# Reshaping a minibinder against a DUF3293 protein

The starting design was a 74-residue minibinder that lay with its third strand paired to a strand of the target, a DUF3293 domain-containing protein from Chloroflexota. All structures and binding outcomes here were predicted by computer rather than measured.

Target sequence, possibly a single domain: MGLIARALEMDGLATTLTSWNPAIRLAAPPRATLTSLNRGATLGEPGNAAQQRRVLEATLALLAQDAPLDIVRLDEEP

Starting design: SIKLLSIIKKKVGGEYHLFFVFNVDGDKAVIIIDDDDADNKDIIDNISKYGNAAVVDDDDDDDYDDVIKSIKSI

Binder Val30 and Ile32 made backbone hydrogen bonds to target Ala14, Thr16 and Thr18. The binder's first helix rested on the target helix bearing Leu56 and Leu60, its second helix covered target Ile4 and Leu8, and an acidic binder loop reached target Arg39. Each variant was built on, and compared with, the best design so far, called the parent.

## The helices and the sheet between them

The K41P variant's predicted engagement with the target remained steady. Neither lysine nor proline made a lasting target contact from this spot in the binder's first helix, and the parent was kept.

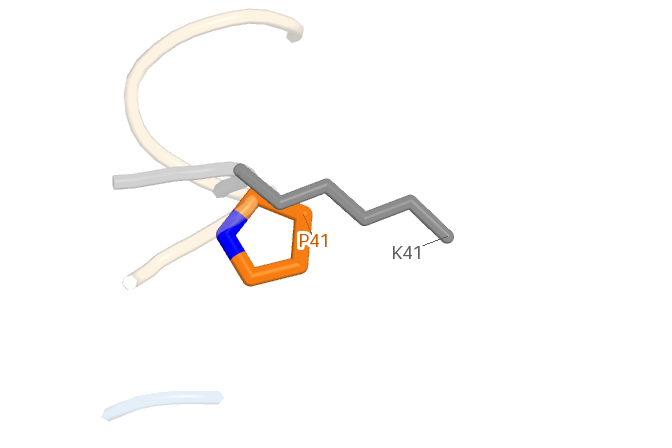
K41P, with the old side chain gray and the new one orange; target residues, blue in close-ups, are too distant to appear here. In every panel, a dashed line is a polar contact in that particular model; some don't hold up in repeat predictions, and the text doesn't count them.

For the variant combining F22W, I33V and I68R, expected binding was on par with the parent's. Tryptophan touched target Leu56 as well as Leu60, valine exchanged target Leu43 for Thr18, and arginine, on the second helix, formed a salt bridge with target Asp11. These plausible new contacts brought no net benefit.

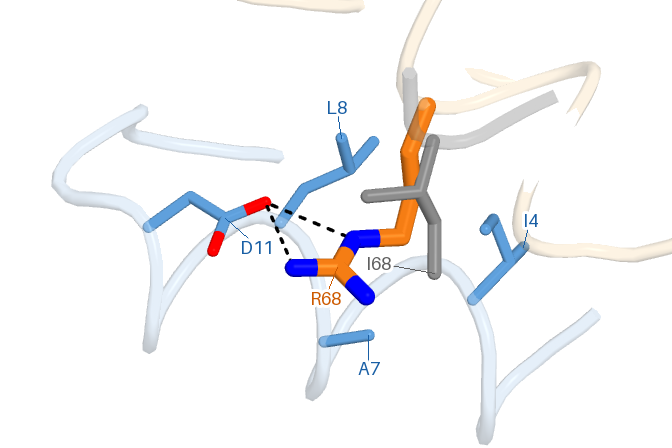
I68R beside target Ile4, Ala7, Leu8 and Asp11.

With F22R and K28D swapped in, the design ended up a far weaker binder in the prediction. The original sheet residues had rested on target Leu60 and Leu13, respectively, but the variant could not be placed reliably. Burying arginine's charge against leucine may have been costly, although K28D could also have been responsible.

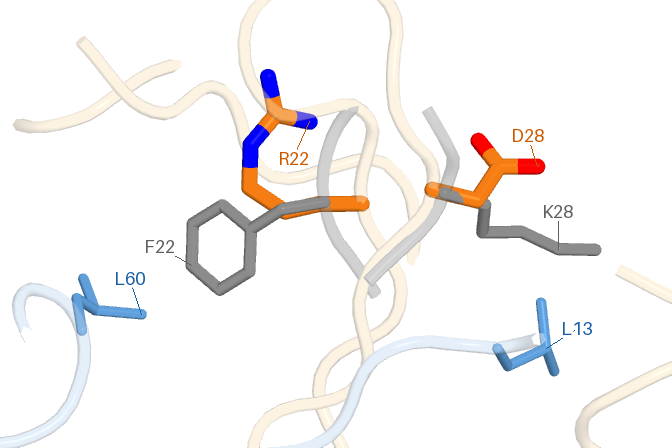
K28D and F22R with target Leu13 and Leu60.

Carrying I33T and D35Q, the modelled complex appeared as stable as the parent's. Threonine preserved the packing against target Thr42 and Leu43. Glutamine gave up contact with target Trp20 and a salt bridge to Arg39, suggesting that neither was essential.

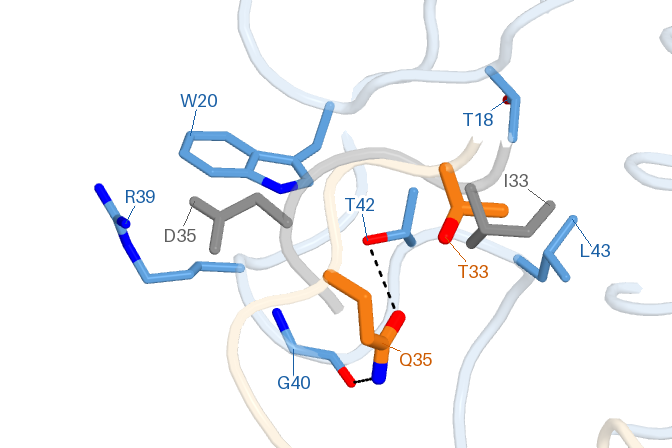
I33T and D35Q near target Trp20, Arg39, Thr42 and Leu43.

In our computational screen, Y64V was predicted to leave binding unchanged. The smaller side chain on the second helix lost target Leu3 but still reached Ile4, which apparently sufficed.

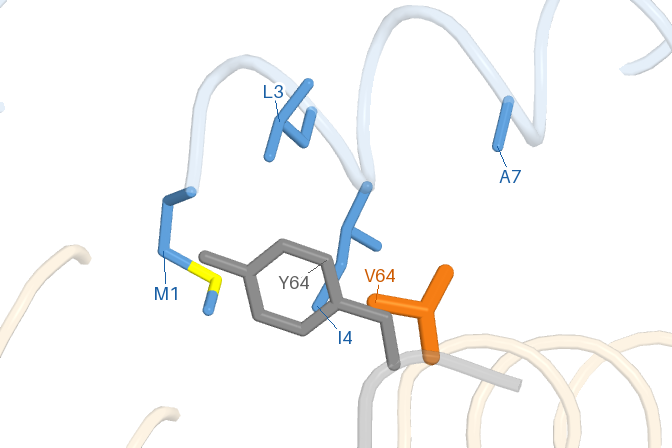
Y64V with target Met1, Leu3, Ile4 and Ala7.

## The pairing strand and its neighbours

With I31Y and V55I, predicted engagement with the target intensified, and this variant became the parent. Binder Ile31 had touched target Thr16, Thr59 and Leu60. Tyrosine kept these, reached Leu17 and Leu56, and hydrogen-bonded to Thr18. Binder position 55 lay in a loop outside the interface, so the ring spanning the target's strand and helix was the likelier cause, though it was not tested alone.

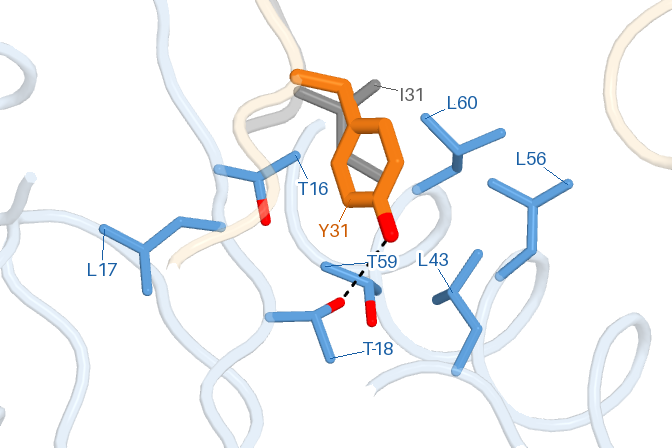
I31Y among target Thr16, Leu17, Thr18, Leu56, Thr59 and Leu60.

For the D27K variant, expected binding matched the parent's. Neither residue held a target contact at this strand position, which probably explains why reversing the charge mattered little.

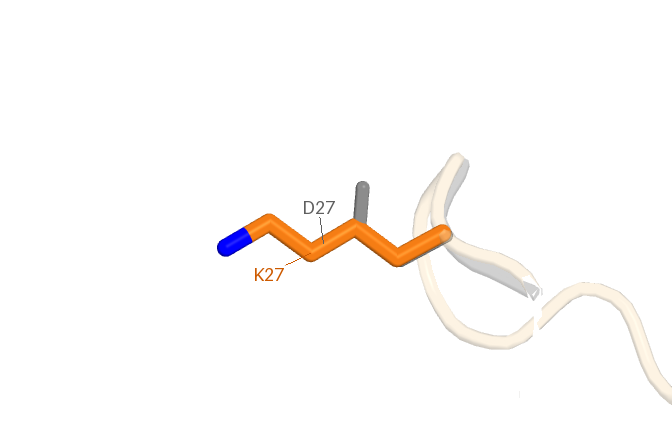
D27K, with no target residue near enough to draw.

Swapping in D37Y and A38Q gave a design predicted to bind much like the parent. The old loop residues had touched target Arg39 and grazed Gly40, while neither new one settled on the target. Binder Asp39 and Asn40 picked up contacts, perhaps compensating.

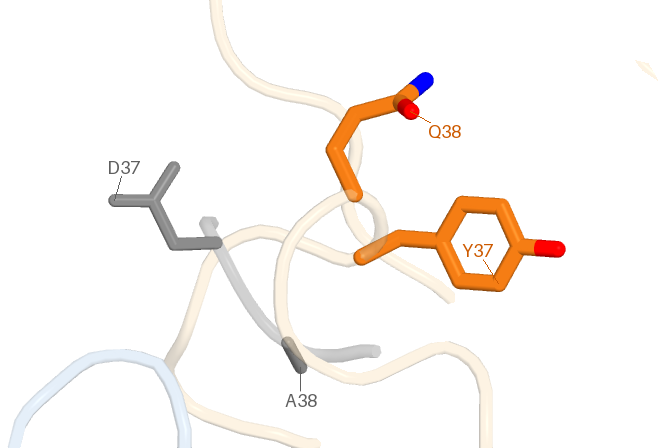
D37Y and A38Q, with the old binder overlaid on the new pose and no target residue in range.

Carrying V30H, the modelled complex appeared less stable than the parent's. Histidine kept the strand's backbone hydrogen bonds but lay against target Leu13 instead of Leu8, and binder Lys28 and Ala29 each lost packing. A larger, more polar ring probably fitted this hydrophobic spot poorly.

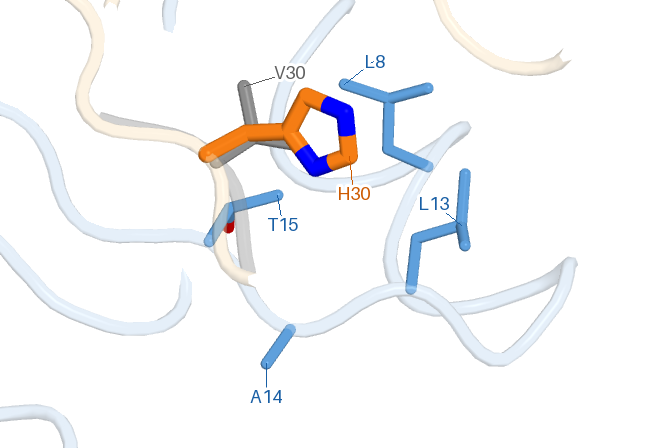
V30H with target Leu8, Leu13, Ala14 and Thr15.

Together, I8L, I33V and D62V were predicted to strengthen binding, and all were carried forward. On the pairing strand, valine kept target Leu43 but lost Thr42, while neighbouring binder Ile32 gained target Thr15. Binder positions 8 and 62, in the first strand and a loop, stayed clear of the target. The contacts did not explain the gain.

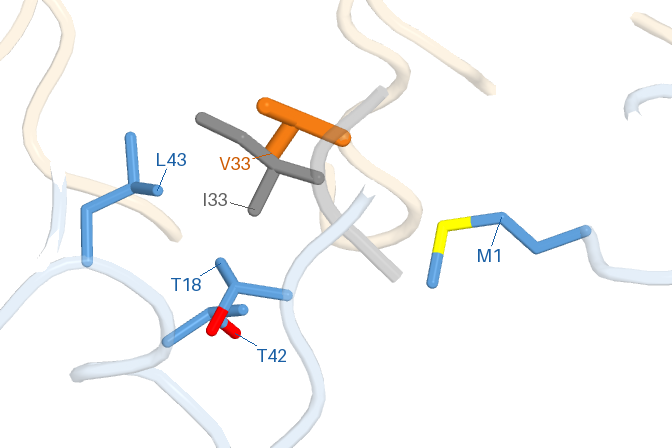
I33V near target Met1, Thr18, Thr42 and Leu43.

## The hydrophobic flanks

With I43M and I71F, predicted engagement faded. These helix positions kept their partners, target Leu43 for methionine and target Leu8 and Leu13 for phenylalanine. Contacts shifted along the binder's sheet, so the new shapes may have disturbed the fit.

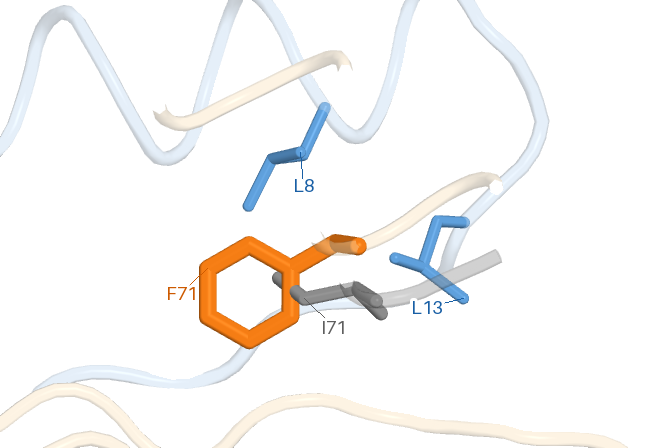
I71F beside target Leu8 and Leu13.

For the variant with H17F and F22M, binding was expected to be stronger, and it became the parent. Both second-strand positions kept their partners, target Met1 and Leu60, respectively. Phenylalanine may have suited the nonpolar methionine better than histidine did, and flexible Met22 may have adapted better to the leucine, but their effects were not separated.

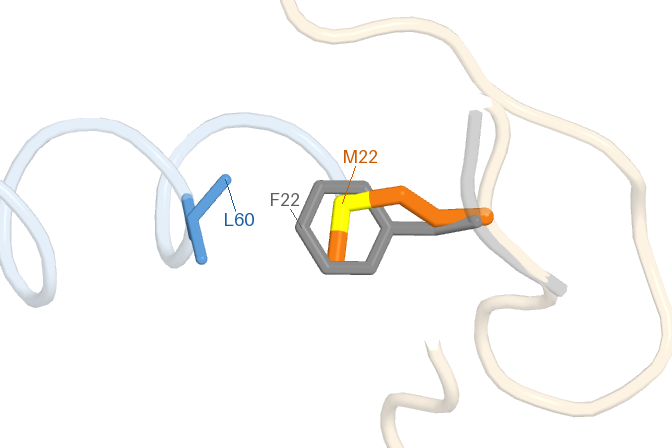
F22M beside target Leu60.

## The acidic loop and the helices

With D34S and D37W swapped in, the design ended up level with the parent in predicted binding. Serine only brushed target Met1, where aspartate had packed. Tryptophan traded a salt bridge to target Arg39 and a backbone hydrogen bond to Gy40's main chain for packing against Gly40, Ala41 and Pro46, possibly an even exchange.

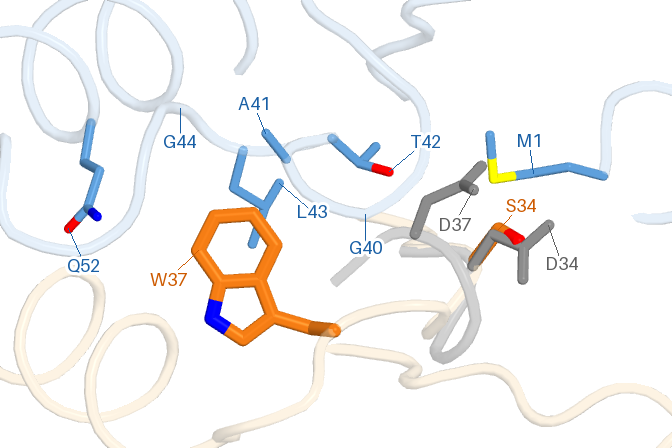
D37W and D34S near target Met1, Gly40, Ala41 and Thr42, with the old binder overlaid on the new pose.

Carrying K41P, now on a different parent, the modelled complex appeared more stable, and the replacement was kept. Proline still made no lasting target contact, but in the preceding binder loop Asp36 gained a salt bridge to target Arg39, while Asp37 and Asn40 gained hydrogen bonds to target Thr42 and Gly40. Its rigid backbone may have organized that loop. Since K41P had been neutral in the starting design, the benefit apparently depended on the intervening replacements.

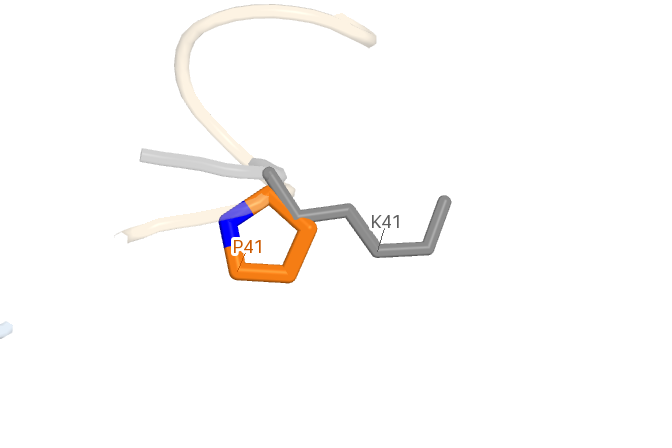
K41P, with no target residue close enough to show.

The combination of D42R, N46Y and I68E was predicted to weaken binding greatly. Both first-helix replacements lost hydrogen bonds to target Gln52, although tyrosine found another with the backbone of target Ala49. Glutamate put a negative charge near target Asp11, where arginine had been tolerated. Lost bonds and repulsion could both have contributed.

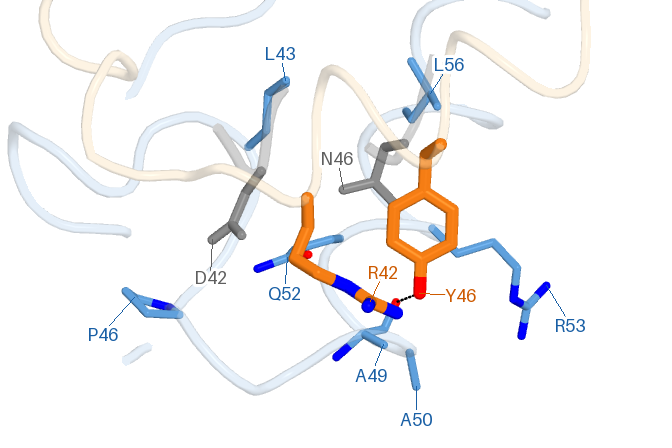
N46Y and D42R near target Leu43, Ala49, Gln52 and Arg53.

The D34V variant's predicted engagement faded sharply. Valine still touched target Met1, but binder Asp37 lost a hydrogen bond to target Thr42, and the sheet lost contacts with target Leu8 and Leu63. Serine had been tolerated here in an earlier pair, so the loop may have needed a small polar residue rather than a branched hydrophobic one.

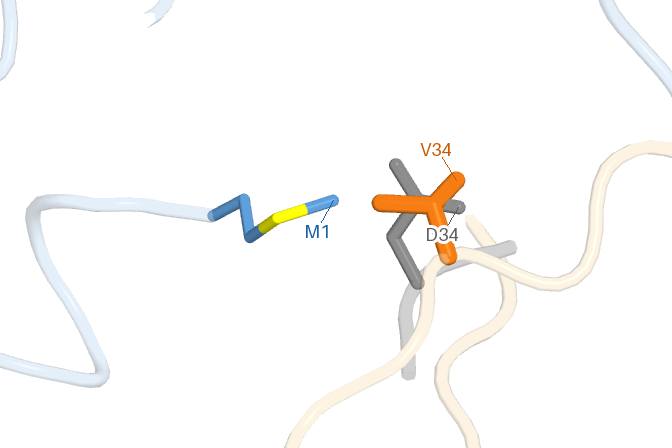
D34V beside target Met1.

## Where sheet and loop meet the target

For the variant with F17I and Y31H, binding was expected to be weaker than the parent's. Isoleucine still touched target Met1. Histidine hydrogen-bonded to target Thr18 but lost Leu17 and Leu56, hinting that tyrosine's reach mattered more than that bond, though F17I may have shared the blame.

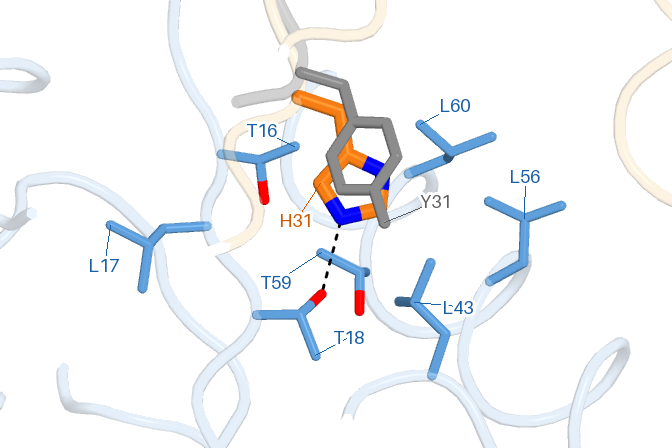
Y31H among target Thr16, Leu17, Thr18, Leu56, Thr59 and Leu60.

Swapping in V30S, D37M and N40Q produced a weaker predicted binder. Serine preserved the backbone pairing, though it generally favors strands less than valine does. Methionine lost aspartate's hydrogen bonds to target Thr42, and glutamine bonded to the backbone of target Leu43 instead of Gly40. Any of these changes could have mattered.

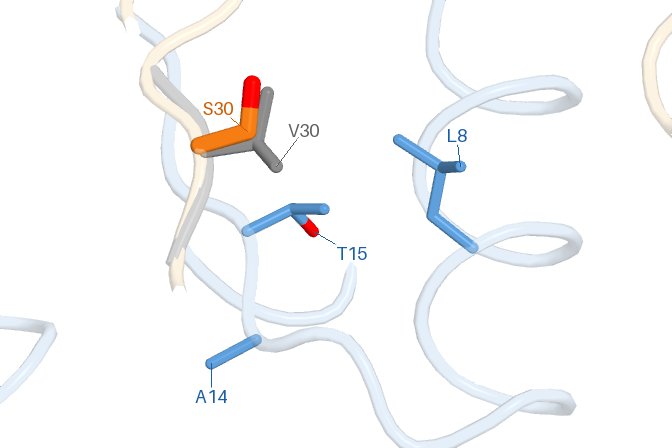
V30S with target Leu8, Ala14 and Thr15.

Carrying F17Y and D37L, the modelled complex appeared less stable than the parent's. Tyrosine stayed against target Met1, while leucine lost the hydrogen bonds to target Thr42 and merely grazed Gly40. Binder Asp37 had been replaceable earlier, so it may have become important only once Pro41 was present. Tyrosine's added hydroxyl was another possible cost.

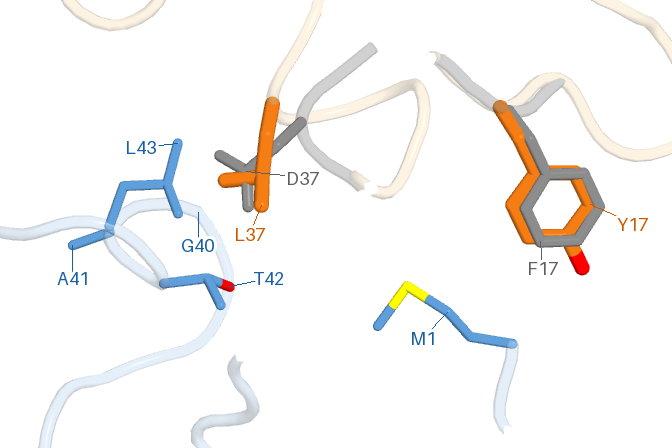
D37L and F17Y near target Met1, Gly40 and Thr42.

## The whole interface

The best design carried I8L, H17F, F22M, I31Y, I33V, K41P, V55I and D62V. It was predicted to bind far better than the starting design, with a confidently modelled interface.

Final design: SIKLLSILKKKVGGEYFLFFVMNVDGDKAVYIVDDDDADNPDIIDNISKYGNAAIVDDDDDVDYDDVIKSIKSI

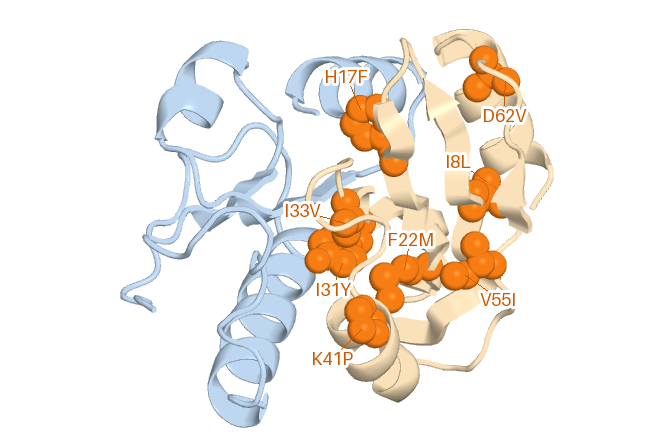
The final complex, with the target pale blue, the binder pale orange and side chains that differ from the start as orange spheres.

The predictions favored a binder strand paired to target Ala14 and Thr16, with valine at position 30 and a tyrosine at 31 reaching across to target Leu56 and Leu60. Around it, they favored nonpolar side chains: binder Phe17 against target Met1, Met22 against target Leu60, and isoleucines at 43 and 71 against target leucines. Most of these preferences came from combined replacements.

At the polar edge, the favored binder had a small polar residue at 34, Pro41 following the loop, Asp37 bonded to target Thr42, and Asp42 and Asn46 bonded to target Gln52. The predictions argued most directly against histidine at binder position 30 and valine at 34. More tentatively, they argued against placing a charge on target Leu60, putting an acid beside target Asp11, or giving up the hydrogen bonds to target Gln52.